# Designing a minibinder for a Bacteroides DUF4143 protein

The target is a DUF4143 domain-containing protein from Bacteroides, and the sequence used may be just one domain of it.

Target sequence: MAKCLINMGSRFSIPAVGKALKSNENTVASYLNFLCDSYICVDVRNFSYSLKETSRSQHKCYFIDNGLVSANVFRYSPQSGSALENLVYNELRNKGYMNISFDNSKTECDFLAYKNGKAYGFQVCYELNDMNLKRELYGFELENVMLKKKILLTYNQKETYGDIEVVPFWEWVMSPPFT

Its site is built from helices and loops, with a polar stretch around Asp65, Asn66, Asn90 and Glu91 and nonpolar surface that includes Phe74, Leu84, Leu87, Phe169, Trp170 and Met174. The binder, a 75-residue minibinder, meets it with helices 2, 3 and 4 and the loop after helix 3.

Starting binder: GAKKELKKFFERQEKRIKKSKDTFEFRYKLAKEGVEFVEKYGLPKNAGNAFNAIPFAKDLKEAEKLKDYILELVD

The predicted pose of the binder on its target:
């Protein structure tokens, strides 16, 4: 069970995990609750689920423990976005952001996070290229949320696209939180 | 205290850095050792996150900035 949740990466639904493991949904949900209650993982939910909340809503599970994150980096390859995404989640918490969620109602926004009543958008993309640039930038076009800042975190790219800042993850780690 | 031990830890890593080729695998080893140090000495979680950022630094010179940052996170 734990191995499957970890290997499925960033987004999953309880029914899909149940089907993959040939296990009922109540068992999967209980296991997820156990992992979260024991502080192994955190369950991040879809921001827009309150508009149409169901048990089939997607989940993201991130490791809280830095040792578990460190130990799993090579499982996803150095170029894998899932390892970087987990590091970004943990740093958002360290920087004091609250109510961290993702949103895929209209676009695919990796993180929507709040600080001092203001909403901030974060996208995580290991390497931007001509094939993914428009999609990643469009991810900030949330339907019902005004974003104070739009930050696209990468391995080592630094750019500006309108009001979107592309920032290397390692530089962002050392920066103060936005106000 | 923990900050003195962290400085000694960084001095040992610096000696290894001078002997080693700058590869992602080497940076990963440095980060993993740093996270283990954080756990051993009960350092703040943001220090552990900063150690995990080392493999993503532009080069080892920029990684020195992360080490200075980590030192400032520890009393």
């Amino acid at each position: 069970m734990a191995k499957c949740l970890i290997n499925m990466g960033s987004r999953f639904s309880i029914p899909a995990v149940g089907k993959a493991l040939k296990s009922n949904e109540n068992t999967v949900a209980s296991y997820l609750n156990f992992l979260c209650d024991s502080y192994i993982c955190v369950d991040v939910r879809n921001f827009s689920y309150s508009l149409k909340e169901t048990s089939r809503s997607q989940h993201k599970c991130y490791f809280i423990d830095n040792g578990l994150v460190s130990a799993n980096v090579f499982r996803y390859s150095p170029q894998s976005g899932s390892a970087l995404e987990n590091l970004v989640y943990n740093e958002l918490r360290n920087k004091g952001y609250m109510n961290i969620s993702f949103d895929n109602s209209k676009t695919e926004c990796d993180f929507l996070a709040y600080k001092n009543g203001k909403a901030y958008g974060f996208q995580v993309c290991y390497e931007l290229n001509d094939m993914n640039l428009k999609r990643e930038l469009y991810g900030f076009e949330l339907e019902n949320v005004m974003l104070k800042k739009k930050i696209l975190l990468t391995y080592n790219q630094k750019e500006t696209y309108g009001d979107i800042e592309v920032v290397p993850f390692w530089e962002w780690v050392m920066s103060p939180p936005f106000t | 205290g923990a900050k003195k031990e962290l400085k000694k830890f960084f001095e040992r890593q610096e000696k290894r850095i001078k002997k080693s080729k700058d590869t992602f695998e080497f940076r990963y080893k440095l980060a993993k050792e740093g996270v283990e140090f954080v756990e051993k000495y009960g350092l703040p979680k943001n220090a552990g996150n900063a150690f995990n950022a080392i493999p993503f630094a532009k080069d080892l010179k920029e990684a020195e900035k992360l080490k200075d940052y980590i030192l400032e996170l520890v009393d």

All structures and binding outcomes here are computed, and none is measured. Each variant carries two binder mutations and is compared with the incumbent, the best design up to that point.

## The flanking helices and the loop between helices 3 and 4

Following the introduction of glutamine in place of Glu62 and isoleucine in place of Tyr69, the binder is predicted to bind much less tightly. In the starting design, Glu62 rests on target Trp170, while Tyr69 lies against target Met174 and hydrogen-bonds to the backbone of Val173. Isoleucine cannot make that side-chain bond, but the variant has no reliable pose to show what happens.

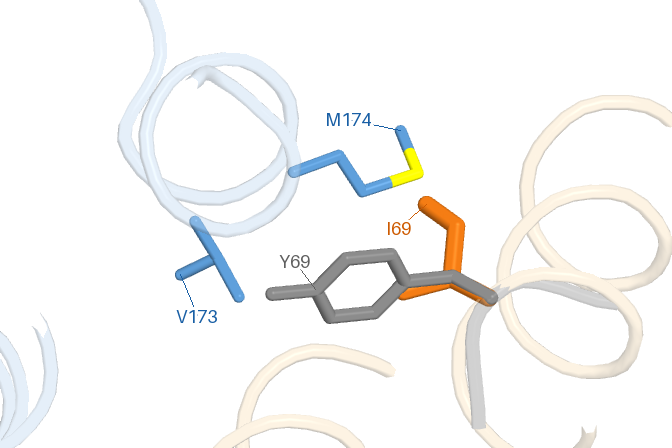
Isoleucine (orange) in place of Tyr69 (gray), laid onto the earlier design's pose, near target Val173 and Met174 (blue). The close-ups each come from a single predicted structure, whose polar contacts are dashed; the text counts only contacts that most of the models share.

Methionine in place of Phe24, with valine in place of Tyr69, is predicted to impair binding severely. Again the model cannot place the binder with confidence. The ring that covers target Pro78 is gone, as is the tyrosine hydroxyl, and either loss could matter.

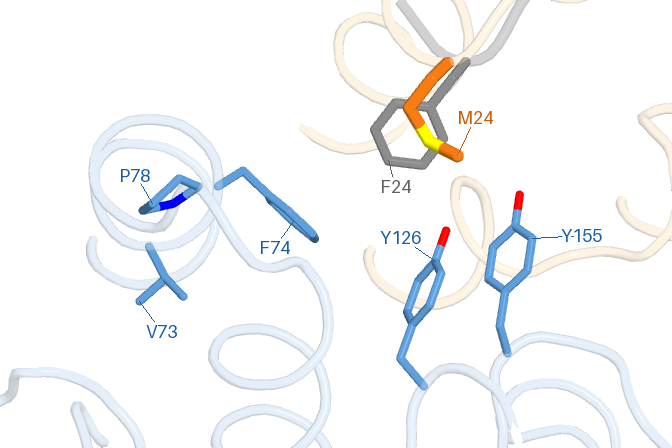
Methionine in place of Phe24, near target Phe74 and Pro78.

With lysine in place of Tyr28 and valine in place of Ala57, the modelled complex seems more tightly bound. Lys28 keeps the contact with target Phe74 and hydrogen-bonds to its backbone, where tyrosine bonded to the backbone of Ser70. Valine settles against target Trp170, which alanine only grazes, plausibly burying more nonpolar surface. Although binder Phe56 loses touch with target Phe169, both mutations are carried forward in the new incumbent.

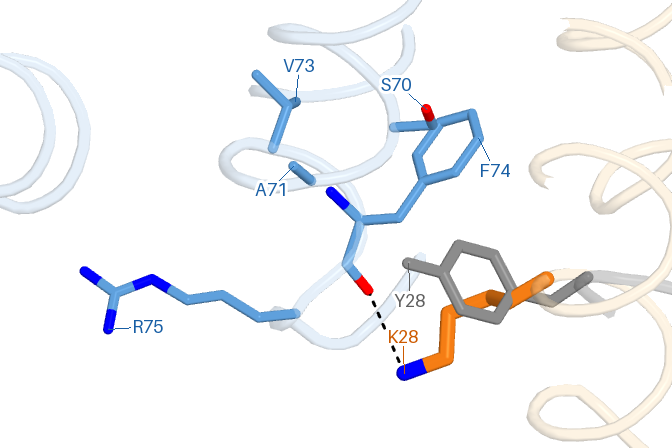
Lysine in place of Tyr28, near target Ser70 and Phe74.

## Helix 3 and its surroundings

The variant with glutamine in place of Asn49 and alanine in place of Pro55 is predicted to bind more loosely than the incumbent. The longer amide keeps the hydrogen bond to the backbone of target Asn90 but misses Glu91. Ala55 still touches target Phe74, though it lacks proline's ability to stiffen the loop.

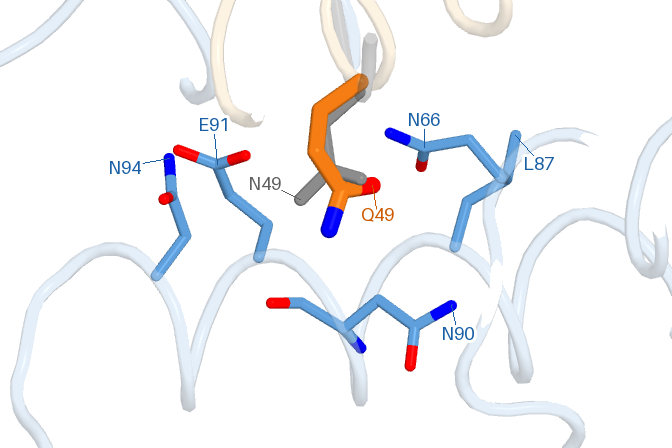
Glutamine in place of Asn49, near target Asn66, Asn90 and Glu91.

When tyrosine is introduced in place of Gly48 and isoleucine in place of Leu66, predicted binding declines. Tyr48 gains packing and a hydrogen bond with target Asn66, but binder Val35 and Lys45 lose their contacts with that residue, suggesting that the ring displaces them. Ile66 also scarcely reaches target Met174, which leucine covers.

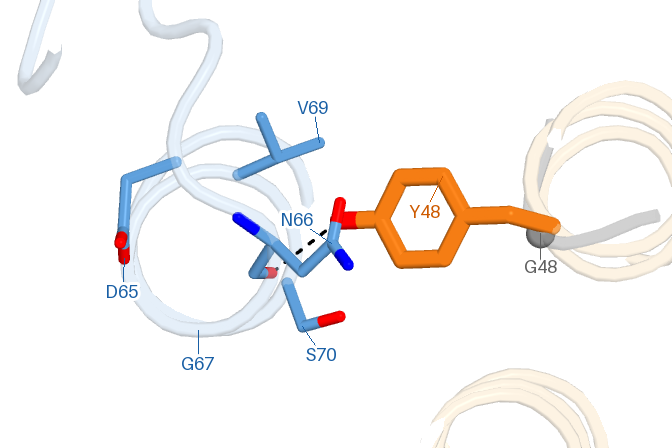
Tyrosine in place of Gly48, near target Asp65, Asn66 and Gly67.

If serine goes in place of Lys45 and phenylalanine in place of Asn52, binding is expected to stay about the same. Phe52 gives up a hydrogen bond to the backbone of target Asn66 and spreads across Asn66, Val69, Ser70 and Leu87. Position 45 trades its backbone bond to target Asn66 for a bond to Asn94. Gains and losses may cancel, and the incumbent stays.

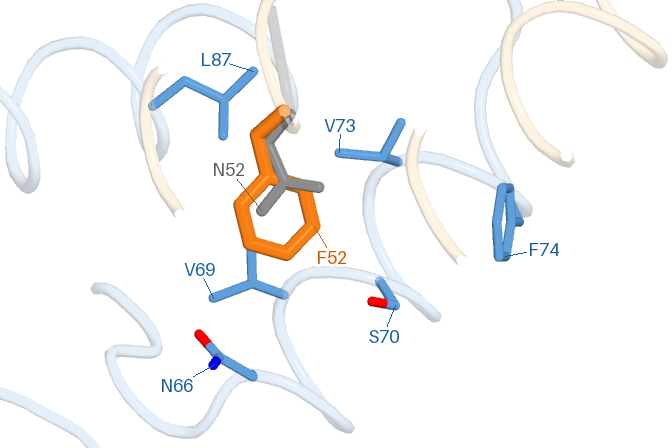
Phenylalanine in place of Asn52, near target Asn66, Val69, Ser70 and Leu87.

Following the introduction of asparagine in place of Ala53 and leucine in place of Phe56, predicted binding is far weaker. No dependable pose emerges. In the incumbent, Ala53 sits against target Phe169 and Trp170, a poor setting for a polar amide. Phe56 nestles among target Phe74, Pro78, Leu84, Leu87, Tyr126 and Tyr155, a pocket that leucine may underfill.

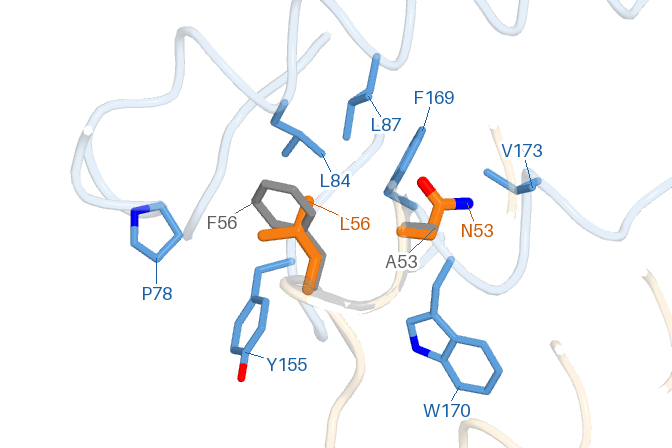
Leucine in place of Phe56 and asparagine in place of Ala53, laid onto the earlier design's pose, near target Leu84, Leu87, Phe169 and Trp170.

Phenylalanine in place of Asn52, with serine in place of Tyr69, is expected to weaken binding greatly. The binder's position becomes uncertain. Since Phe52 is tolerated alongside Ser45, suspicion falls on Ser69, which is too short to cover target Val173 and Met174 as tyrosine does.

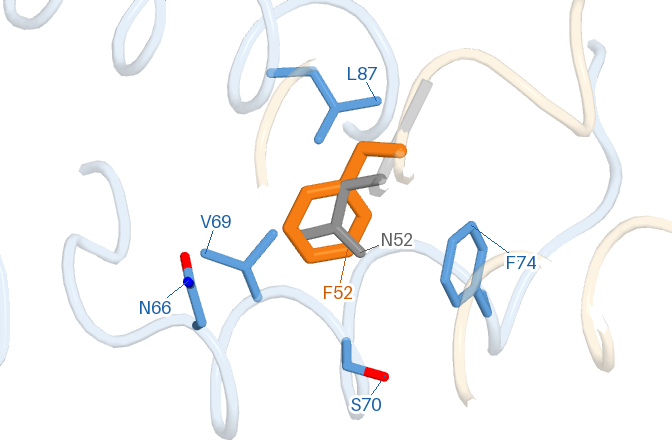
Phenylalanine in place of Asn52, near target Val69, Phe74 and Leu87.

## The rim and the middle of the interface

With aspartate in place of Lys28 and serine in place of Glu62, the modelled complex seems just as tightly bound. Asp28 hardly reaches target Phe74, while Ser62 keeps the contact with Trp170. Elsewhere, binder Lys32 meets target Ser70 and binder Phe56 regains target Phe169. Neither original charge appears essential, though these new contacts may compensate. The incumbent is retained.

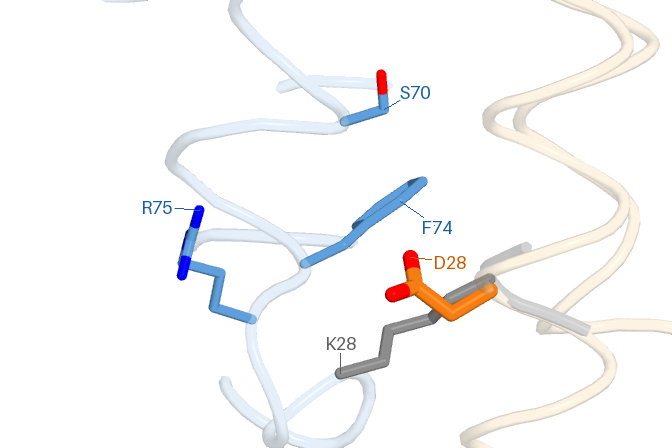
Aspartate in place of Lys28, near target Ser70, Phe74 and Arg75.

Glutamine in place of Asn49 and alanine in place of Asn52 give a variant whose predicted binding is looser than the incumbent's. Gln49 does bond to target Glu91 here, but Ala52 loses the bond to the backbone of target Asn66 and most of the packing on Phe74 and Leu87. Binder Lys45 and Tyr69 also lose hydrogen bonds, so an underfilled position 52 may unsettle the wider interface.

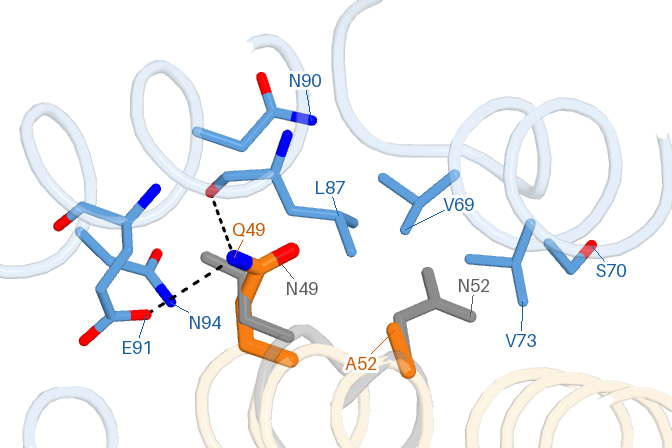
Glutamine in place of Asn49 and alanine in place of Asn52, near target Leu87, Asn90 and Glu91.

When aspartate is introduced in place of Ala50 and isoleucine in place of Asn52, computed binding falls sharply. There is no trustworthy pose to inspect. Aspartate would put a charge beside nonpolar target Val173, and isoleucine, branched near the backbone, may fit poorly where asparagine bonds to target Asn66.

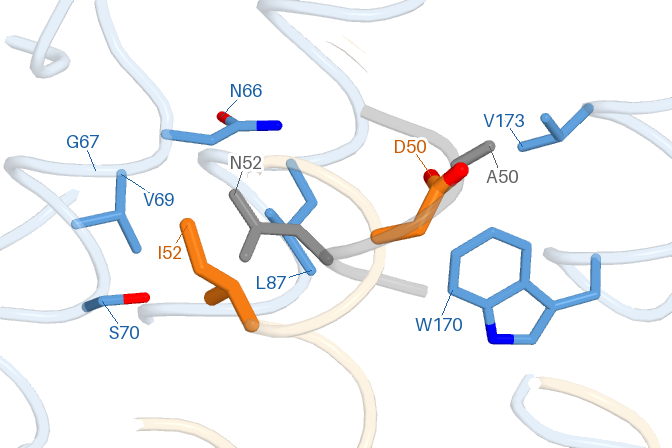
Isoleucine in place of Asn52 and aspartate in place of Ala50, near target Asn66, Leu87 and Val173.

If tyrosine goes in place of Glu39 and methionine in place of Tyr69, binding is expected to weaken greatly. Tyr39 looks favorable locally, replacing a like-charge approach to target Asp65 with hydrogen bonds to Asp65 and the backbone of Gly67. Met69 still lies on target Val173 and Met174 but makes no backbone bond, and binder Asn52 leaves target Leu87. Nonpolar contact alone seems insufficient at position 69.

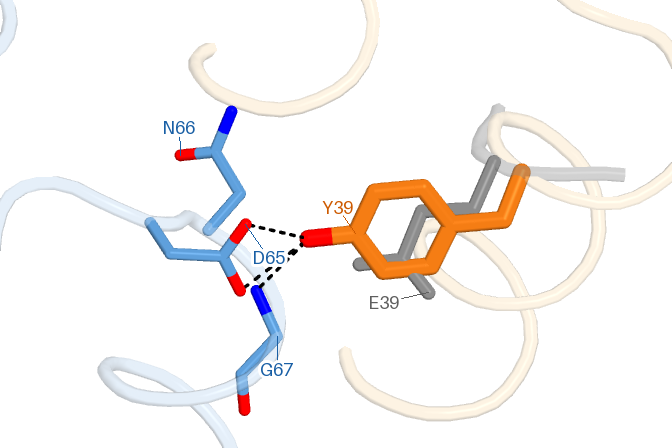
Tyrosine in place of Glu39, near target Asp65, Asn66 and Gly67.

Following the introduction of alanine in place of Val35 and isoleucine in place of Lys58, the binder is predicted to bind much less tightly. Ala35 only brushes target Asn66, which valine presses against. Ile58 gains contact with target Asn156, where lysine is barely engaged. These modest changes do not explain so large a drop.

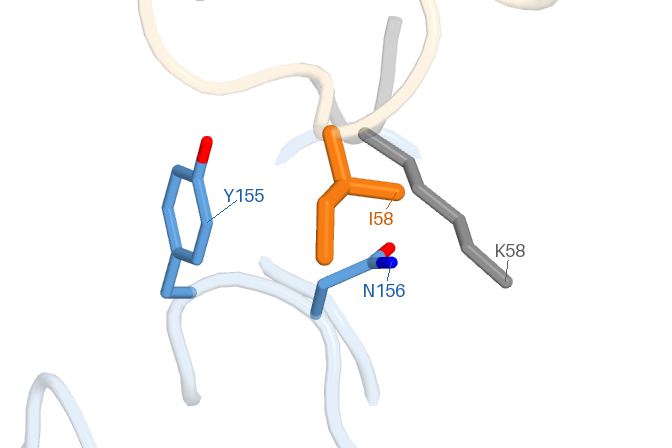
Isoleucine in place of Lys58, near target Tyr155 and Asn156.

## Helix 3 and the loop that follows it

Glutamine in place of Asn49, with phenylalanine in place of Asn52, is predicted to improve binding. Gln49 keeps the hydrogen bonds to target Glu91 and the backbone of Asn90, and adds packing on Asn90. Phe52 fills the space bounded by target Asn66, Val69, Ser70, Phe74 and Leu87. Binder Glu39 and Lys45 gain bonds to the backbones of target Gly67 and Ile64, respectively, although binder Asn46 leaves target Asn94. Neither mutation helps with its earlier partners, so the benefit may depend on the pairing. Both are carried forward in the new incumbent.

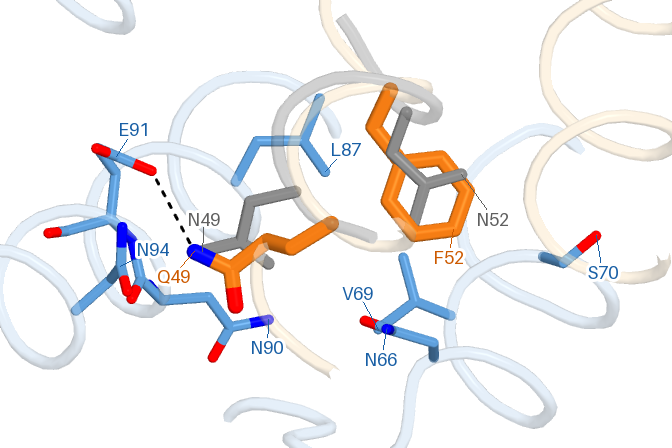
Phenylalanine in place of Asn52 and glutamine in place of Asn49, near target Val69, Leu87, Asn90 and Glu91.

With lysine in place of Glu25 and alanine in place of Pro55, the modelled complex seems more loosely bound. Position 25 makes no lasting target contact either way, and Ala55 still meets target Phe74. However, binder Gln49 loses its bond to target Glu91, as in the earlier Ala55 variant.

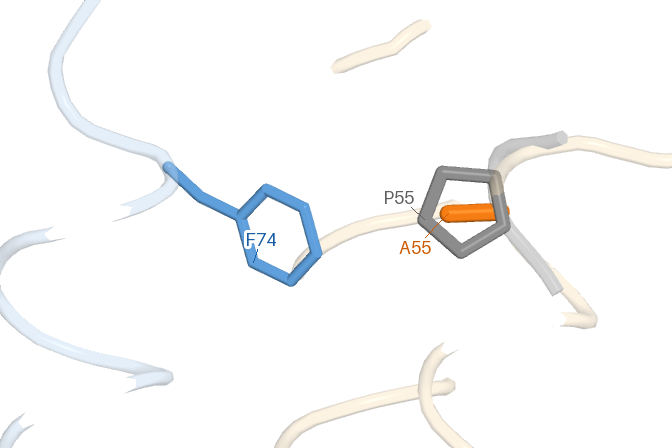
Alanine in place of Pro55, beside target Phe74.

The variant with alanine in place of Pro55 and asparagine in place of Glu64 is expected to bind more loosely than the incumbent. Position 64 stays clear of the target, yet binder Glu39 and Gln49 lose bonds to the target backbone and binder Phe56 slips off target Tyr126. Every Ala55 variant fares worse while still touching target Phe74, which suggests that proline helps by holding the binder's shape.

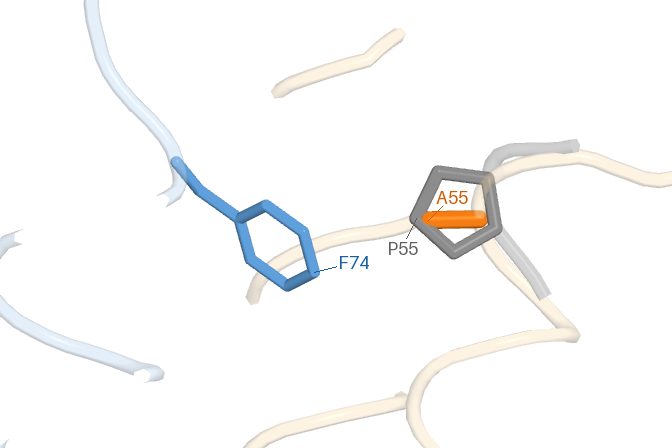
Alanine in place of Pro55, with target Phe74 alongside.

When histidine is introduced in place of Phe56 and tyrosine in place of Lys58, predicted binding declines steeply. The model finds no convincing pose. Histidine brings a smaller, polar ring to a largely nonpolar pocket, a plausible cause, although a bulky ring at position 58, near target Trp170, may contribute.

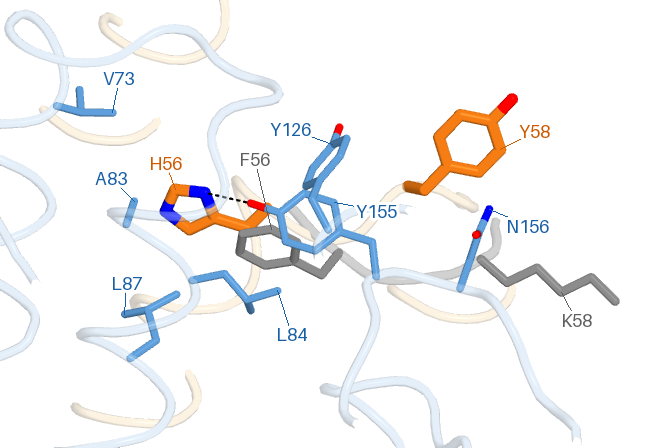
Histidine in place of Phe56 and tyrosine in place of Lys58, near target Leu84, Leu87, Tyr126 and Tyr155.

## The interface as a whole

The best design overall has lysine in place of Tyr28, glutamine in place of Asn49, phenylalanine in place of Asn52 and valine in place of Ala57. It is predicted to bind far better than the starting design, with a confidently modelled interface.

Final binder: GAKKELKKFFERQEKRIKKSKDTFEFRKKLAKEGVEFVEKYGLPKNAGQAFFAIPFVKDLKEAEKLKDYILELVD

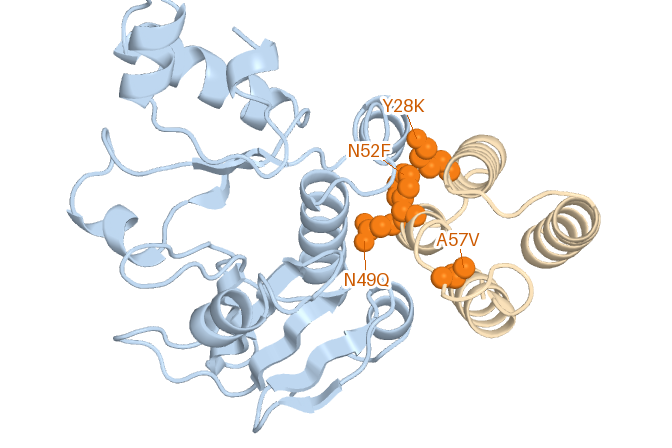
The whole final complex, with the target in pale blue, the binder in pale orange and the side chains that differ from the start as orange spheres.

The predictions favor an aromatic core on the binder: Phe56 in the pocket around target Leu84, Leu87 and Tyr155, Phe52 beside it over target Val69 and Leu87, and Pro55 to shape the loop. They favor pairing Phe52 with Gln49, whose amide bonds to target Asn90 and Glu91. On the other side, they favor small nonpolar Ala53 and Val57 against target Trp170, Leu66 on target Met174, and Tyr69, which offers both a broad ring and a hydrogen bond to the backbone of target Val173. Binder positions 28 and 62 appear more forgiving.

Because the mutations come in pairs, these assignments remain inferences. The predictions argue most consistently against replacing binder Tyr69, Phe56 or Pro55. More tentatively, they discourage bulk at position 48, polar groups at 50 and 53, alanine or isoleucine at 52, and changes to Phe24, Val35 or Lys58.